Student: The target is a toxin from Gammaproteobacteria: MYELSEAAAKDIEQILQRSIVDFGLAQTEIYFHSLKTCLELLGENPGMGGGADDIRQGYRRFAHESHVIFYRASEQGILVVRILHKRMDANKHIEK
The starting nanobody, numbered sequentially along its chain, is: QVQLQESGGGLVQPGGSLRLSCAASGSTSSILLMGWYRQAPGKQRELVAAITRAGTLEYADSVKGRFTISRDNAKNTVYLQMNSLKPEDTAVYYCTAIDYRPLEQYWGQGTQVTVSS

Folding the sequences together gives this model.
Amino acid sequence: MYELSEAAAKDIEQILQRSIVDFGLAQTEIYFHSLKTCLELLGENPGMGGGADDIRQGYRRFAHESHVIFYRASEQGILVVRILHKRMDANKHIEK
Amino acid sequence: QVQLQESGGGLVQPGGSLRLSCAASGSTSSILLMGWYRQAPGKQRELVAAITRAGTLEYADSVKGRFTISRDNAKNTVYLQMNSLKPEDTAVYYCTAIDYRPLEQYWGQGTQVTVSS
Repeated sequence: MYELSEAAAKDIEQILQRSIVDFGLAQTEIYFHSLKTCLELLGENPGMGGGADDIRQGYRRFAHESHVIFYRASEQGILVVRILHKRMDANKHIEK
Repeated sequence: QVQLQESGGGLVQPGGSLRLSCAASGSTSSILLMGWYRQAPGKQRELVAAITRAGTLEYADSVKGRFTISRDNAKNTVYLQMNSLKPEDTAVYYCTAIDYRPLEQYWGQGTQVTVSS
């Protein structure tokens, strides 16, 4: 299973709004379902991402399309901390 | 869980107008986007119009200038005002909503719009 932090939920909202502007709803729906599938897989396999201890101890990262999913393991899966564009500096956007 | 109920479909002559409504109920506080797709017999479902919670709009090229999507936030309802209707607008119109908590896409049962002489 996966859970979204408040920050990750807002990241998803902004990603989808931007995608509708840039690519239209049809492409955004494809991305939405692809993201949903990815988060479910990470929740079932918390270790499949790479380490992100350089950002914060215990964090992991997984690239999905043009974004990076930052998460930590939780009792029943993962907690998604942020979802940031690949071009963003994670150290500036992730709380410690 | 979100439930979507469309209304406002019907039979109209070419050049006429209809207004579709879609009311969302249930756990609606995290809906990001609502919109309309349509599907004519033998064709794939296609986007008609969408509106985000922030007010960003999207229209299919085939309906620009004729259709207007709007939202009543207090009622969690979106409207599709369809003007200058043409026979090629004949389809079942489906309401959809995208939610982020949980990540789900919901669909209504559809409402028939028929444009015929």

Tutor: Every structure and binding outcome here is computed rather than measured.

Student: What does the nanobody mutation L32K do to binding?

Tutor: It greatly impairs predicted binding. L32, in CDR1, rests against target E13 and L16, whereas the lysine candidate has no reliable bound arrangement. Lysine could in principle pair with E13, but losing a hydrophobic partner for L16 probably matters more.

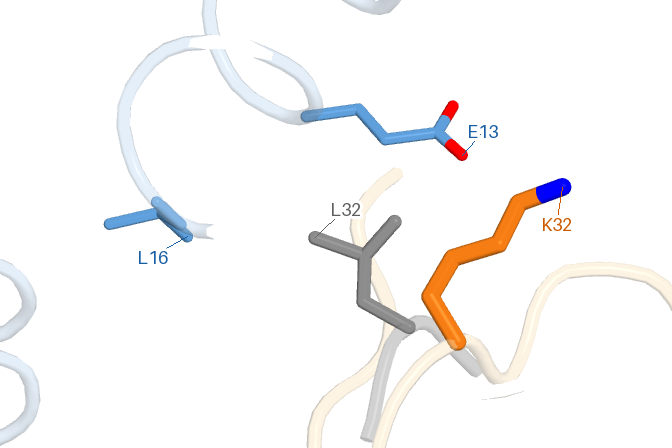
L32K is shown beside target E13 and L16, with the old side chain gray, the new one orange and target residues blue. In every panel, a dashed line is a polar contact in that particular model; a bond that most other predictions lack is treated as absent in the text.

Student: Does binding rise after L103D?

Tutor: No, it is predicted to fall sharply. L103, in CDR3, nestles among target Y2, I12, F32 and K36, and with aspartate the nanobody cannot be placed confidently. Burying a charge in this largely nonpolar patch is likely costly.

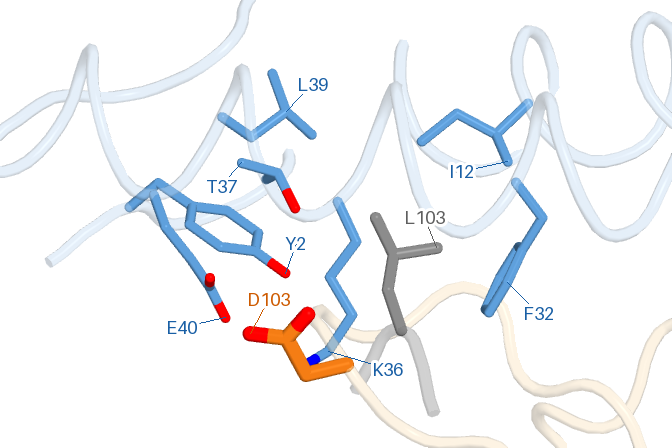
L103D is overlaid on the parent's pose, near target Y2, I12, F32 and K36.

Student: Might the A54N candidate bind more poorly?

Tutor: No, predicted binding is similar. In CDR2, A54 only grazes target Q17, while asparagine lies against it and forms a hydrogen bond. That bond may merely replace one with water. The parent sequence stays unchanged.

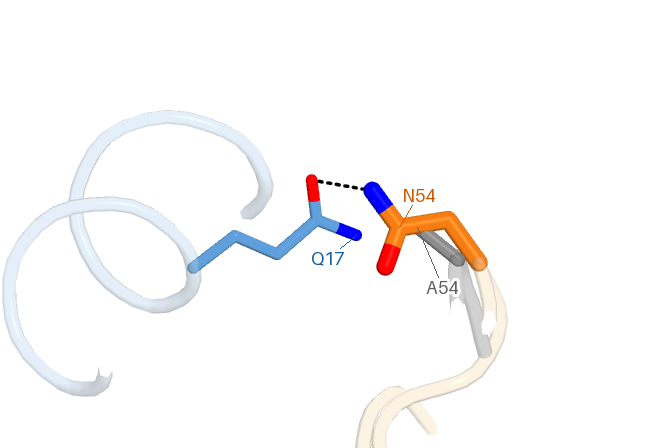
A54N is shown beside target Q17.

Student: Briefly, how does L103W affect binding?

Tutor: It severely impairs modelled binding. Leucine's fit against target Y2, I12, F32 and K36 gives way to an uncertain placement. Tryptophan is hydrophobic too, so its bulk is the likely problem.

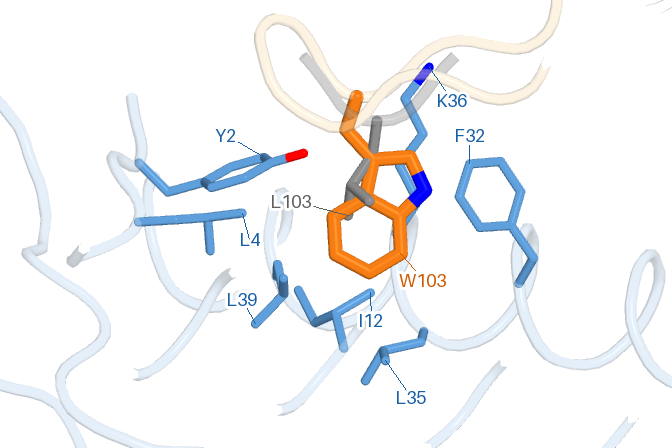
L103W is shown among target residues including Y2, I12, F32 and L35.

Student: Is the candidate with L32K, A50I and R101N better, worse or tied?

Tutor: Far worse, by prediction. In the parent sequence, L32 meets target E13 and L16, A50 in CDR2 brushes target L25, and R101 in CDR3 forms a salt bridge with target E6. The candidate yields no dependable complex. L32K does similar damage alone, so the other mutations cannot be judged.

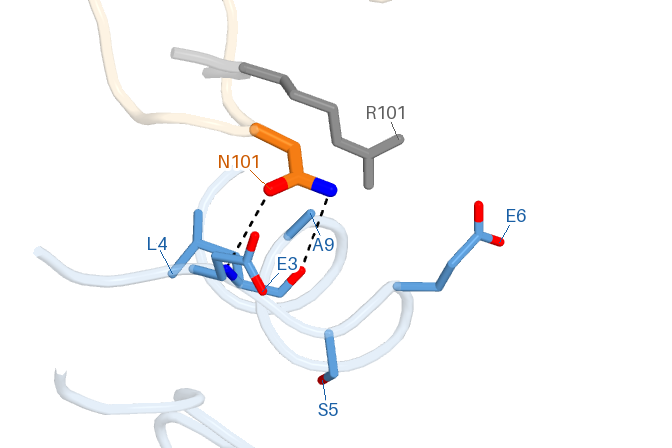
R101N is shown near target S5, E6 and A9.

Student: Explain what E104G does to binding.

Tutor: It weakens predicted binding. E104 in CDR3 forms a salt bridge with target K36, while glycine scarcely reaches target F32 and K36. Binder T56 gains a hydrogen bond to target Q17, apparently too little to offset the lost charge pair and perhaps a floppier loop.

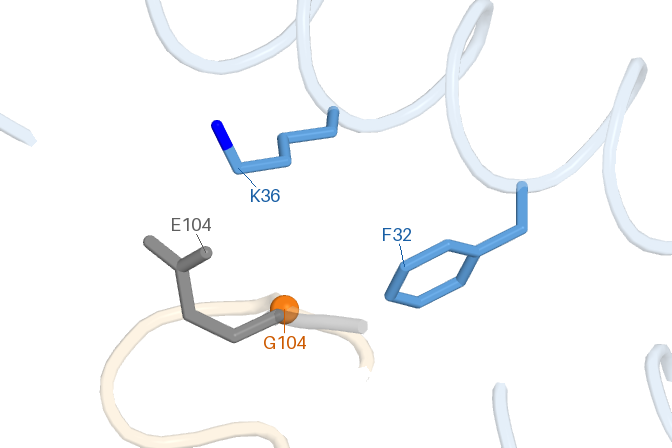
E104G is shown with target F32 and K36.

Student: Does binding rise with E104D?

Tutor: No, it stays about flat in the prediction. Aspartate is shorter but preserves the salt bridge to target K36. Together with the glycine result, this suggests that charge matters more than reach here. The parent sequence keeps E104.

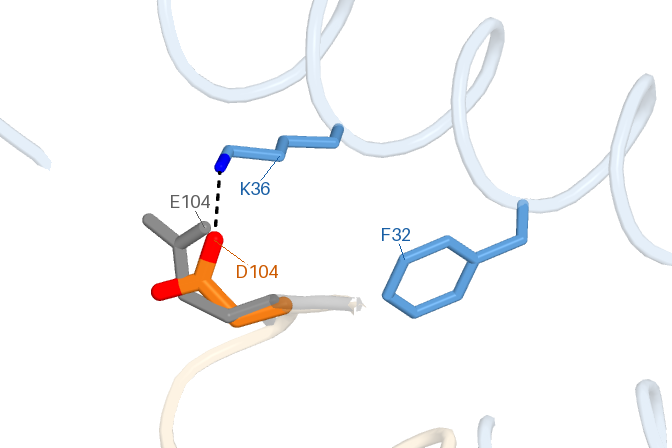
E104D is shown with target F32 and K36.

Student: Would Y100P be expected to bind more poorly?

Tutor: No, similar binding is expected. Y100 in CDR3 leans on target A9, and proline instead meets I12 and E13. Elsewhere, binder R101 and Q105 gain contacts with target A9 and F32 respectively, and binder L103 gains a backbone hydrogen bond to target K36. The aromatic ring seems replaceable, but the mutation is not kept.

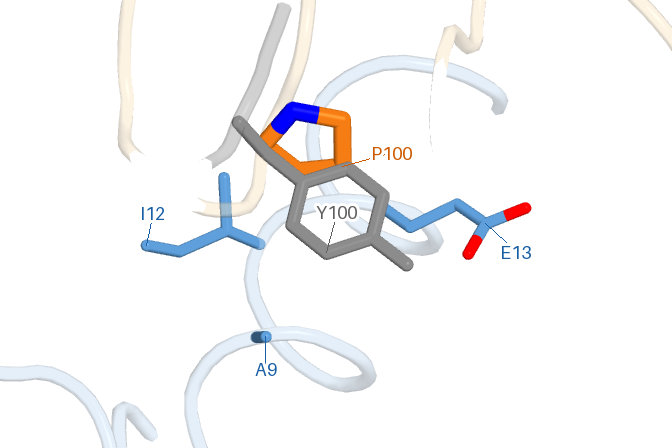
Y100P is shown beside target A9, I12 and E13.

Student: In brief, what about L32D and binding?

Tutor: Predicted binding is much weaker. Leucine's packing against target E13 and L16 is lost. Aspartate hydrogen-bonds to target Q17 but puts a negative charge near E13, which probably repels it. Since lysine also fares badly, this position seems to need a nonpolar side chain.

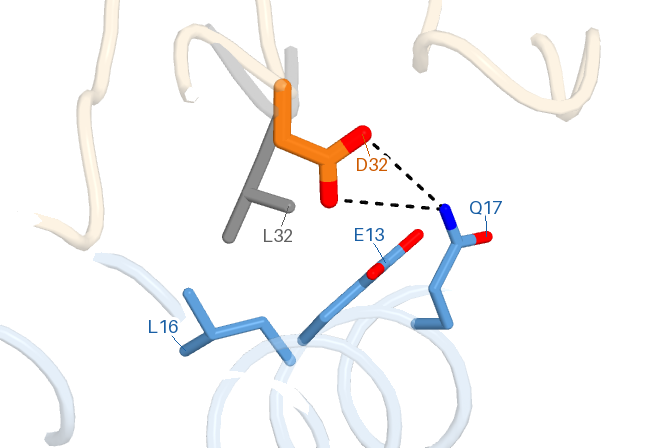
L32D is shown beside target E13, L16 and Q17.

Student: Would you tag Y100R as better, worse or a tie?

Tutor: Worse, as computed. Arginine retains tyrosine's contact with target A9 and adds a salt bridge to target E6, so the contacts do not explain the decline.

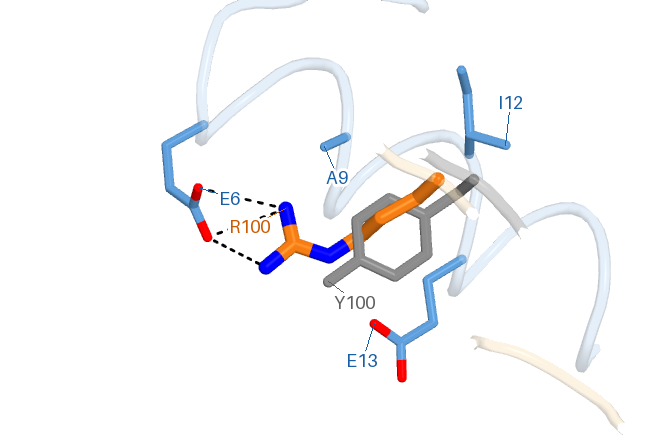
Y100R is shown with target E6, A9, I12 and E13.

Student: What does R53S do to binding?

Tutor: It enhances predicted binding, and this candidate becomes the parent sequence. The CDR2 residue trades a salt bridge with target E13 for a hydrogen bond to target Q17, while binder R101 gains contact with target A9. A small polar residue may be easier to accommodate here than a long, flexible arginine.

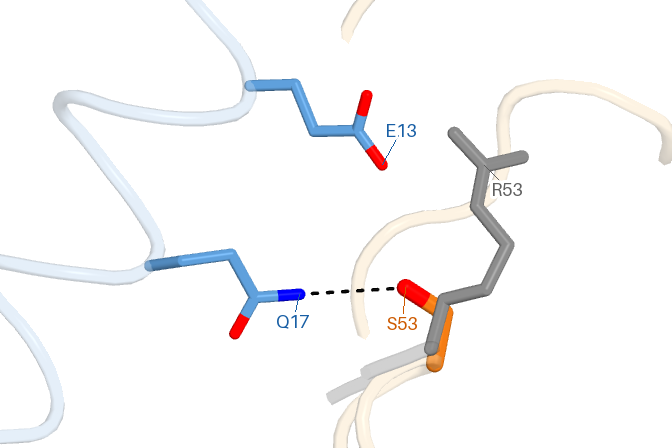
R53S is shown beside target E13 and Q17.

Student: Does binding rise after L32F?

Tutor: Yes, it is predicted to rise, and L32F joins R53S in the parent sequence. Leucine at this stage touches target L16 and Q17; phenylalanine keeps both and extends to I20. The larger ring plausibly covers more of the helix's hydrophobic face. Meanwhile, the hydrogen bond to target Q17 passes from binder S53 to T56.

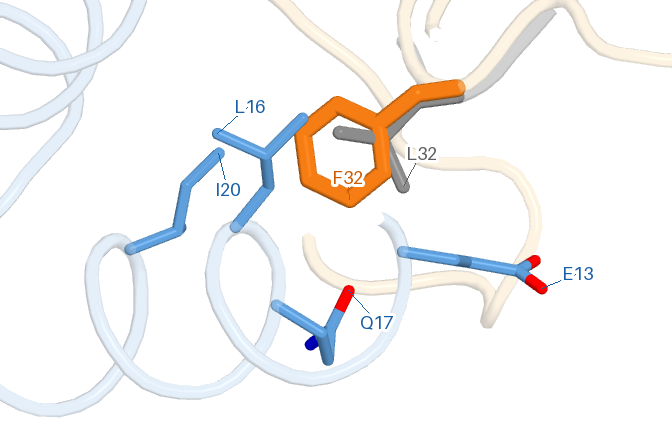
L32F is shown with target E13, L16, Q17 and I20.

Student: Might the Y100K candidate bind more poorly?

Tutor: Yes, poorer binding is expected. Both side chains lie against target A9 and E13, and lysine turns a hydrogen bond with E13 into a salt bridge. Among other shifts, however, binder R101 loses its salt bridge to target E6, and binder L103 its backbone hydrogen bond to target Y2. With arginine also unfavorable, another positive charge beside R101 may suit this loop poorly.

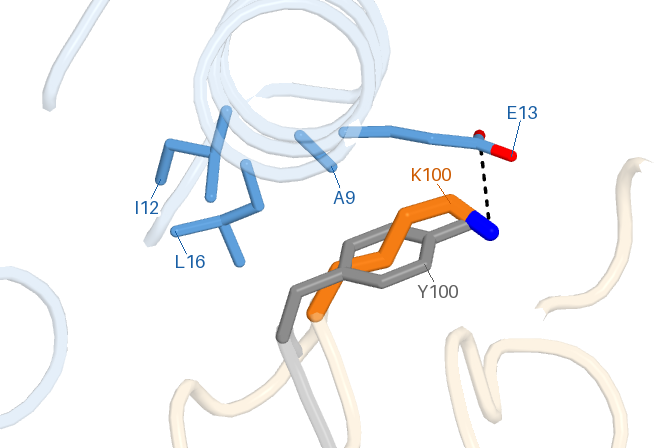
Y100K is shown with target A9, I12, E13 and L16.

Student: Briefly, how do I98M, D99E and P102A together affect binding?

Tutor: They improve modelled binding, and all three CDR3 mutations enter the parent sequence. Methionine keeps isoleucine's contact with target F32 and adds E29, while residue 99 still only skims target F32. Where proline hardly meets target Y2, alanine makes backbone hydrogen bonds to target Y2 and K36, and binder R101 gains one to Y2. Binder F32 also exchanges contact with target Q17 for target F32. Removing proline frees a backbone NH and may let the loop settle, but no single mutation can be credited.

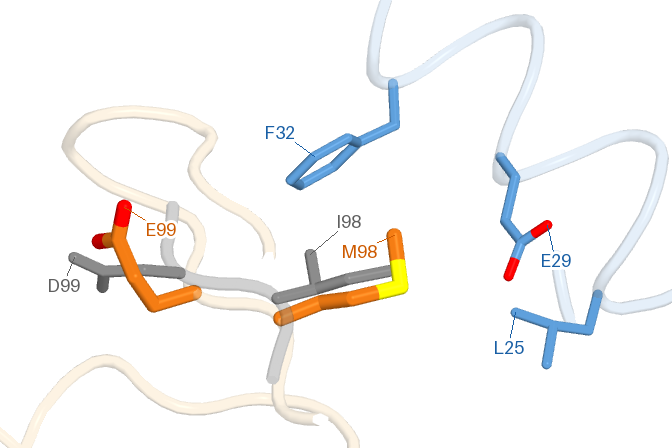
I98M and D99E are shown near target L25, E29 and F32.

Student: Is the candidate with L33W, A102Q and L103M better, worse or tied?

Tutor: Far worse in the prediction. In CDR1, tryptophan touches target L25 as leucine does. Glutamine loses alanine's backbone hydrogen bonds to target Y2 and K36, and binder R101 loses its own to Y2. Methionine keeps leucine's contacts with target F32, L35 and K36, adding I12 and a backbone bond to K36. Looser loop anchoring or tryptophan's bulk could be responsible, but the effects cannot be separated.

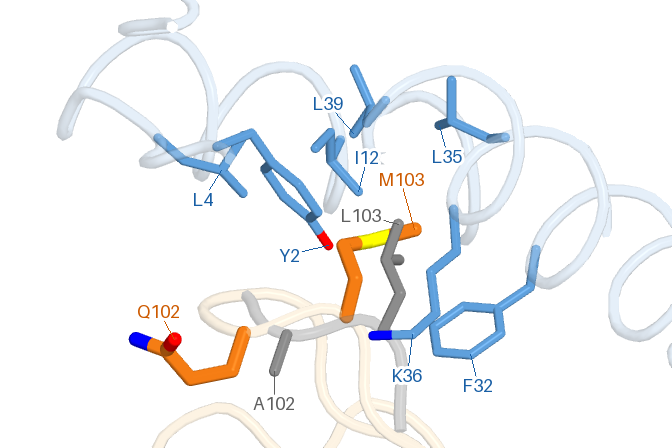
L103M and A102Q are shown among target residues including Y2, I12, F32 and K36.

Student: Explain what A54R, M98L and E99D do to binding.

Tutor: They leave predicted binding about the same and are not kept. Arginine makes fuller contact with target Q17 than alanine, leucine holds target F32 but gives up E29, and residue 99 stays peripheral. Binder L33, Y37 and L103 gain packing against target I20, L25 and I12 respectively, while binder R101 and A102 lose their backbone bonds to target Y2. These changes may cancel out.

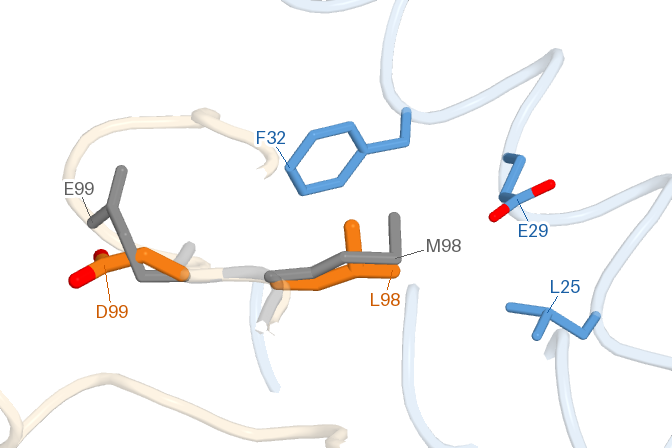
M98L and E99D are shown near target L25, E29 and F32.

Student: Which design is best overall?

Tutor: The one carrying L32F, R53S, I98M, D99E and P102A, which is predicted to bind far better than the start, with a confidently modelled interface: QVQLQESGGGLVQPGGSLRLSCAASGSTSSIFLMGWYRQAPGKQRELVAAITSAGTLEYADSVKGRFTISRDNAKNTVYLQMNSLKPEDTAVYYCTAMEYRALEQYWGQGTQVTVSS

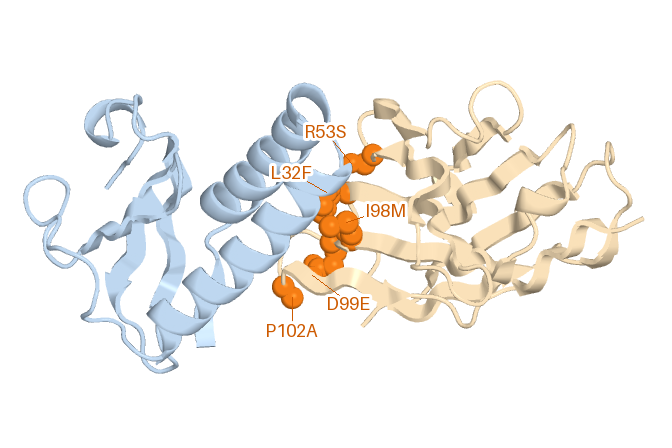
The final complex is shown with the target pale blue, the binder pale orange and side chains that differ from the start as orange spheres.

Student: What does this target want from a binder?

Tutor: The predictions favor well-fitted hydrophobic side chains against its helices. Binder position 32 does best with phenylalanine, covering target L16, I20 and F32, and position 103 with leucine, against target F32, L35 and K36. Around these, they favor an acidic residue at 104 for target K36, a small polar serine at 53 near target Q17, and M98, E99 and A102 as a group.

Binder R101 pairs with target E6, L33 and L47 meet target L25, and Y37 hydrogen-bonds to target E29, though no candidate tests these alone. The predictions argue against charge at 32, aspartate or tryptophan at 103, glycine at 104, and positive charge at 100, even when it brings a new salt bridge.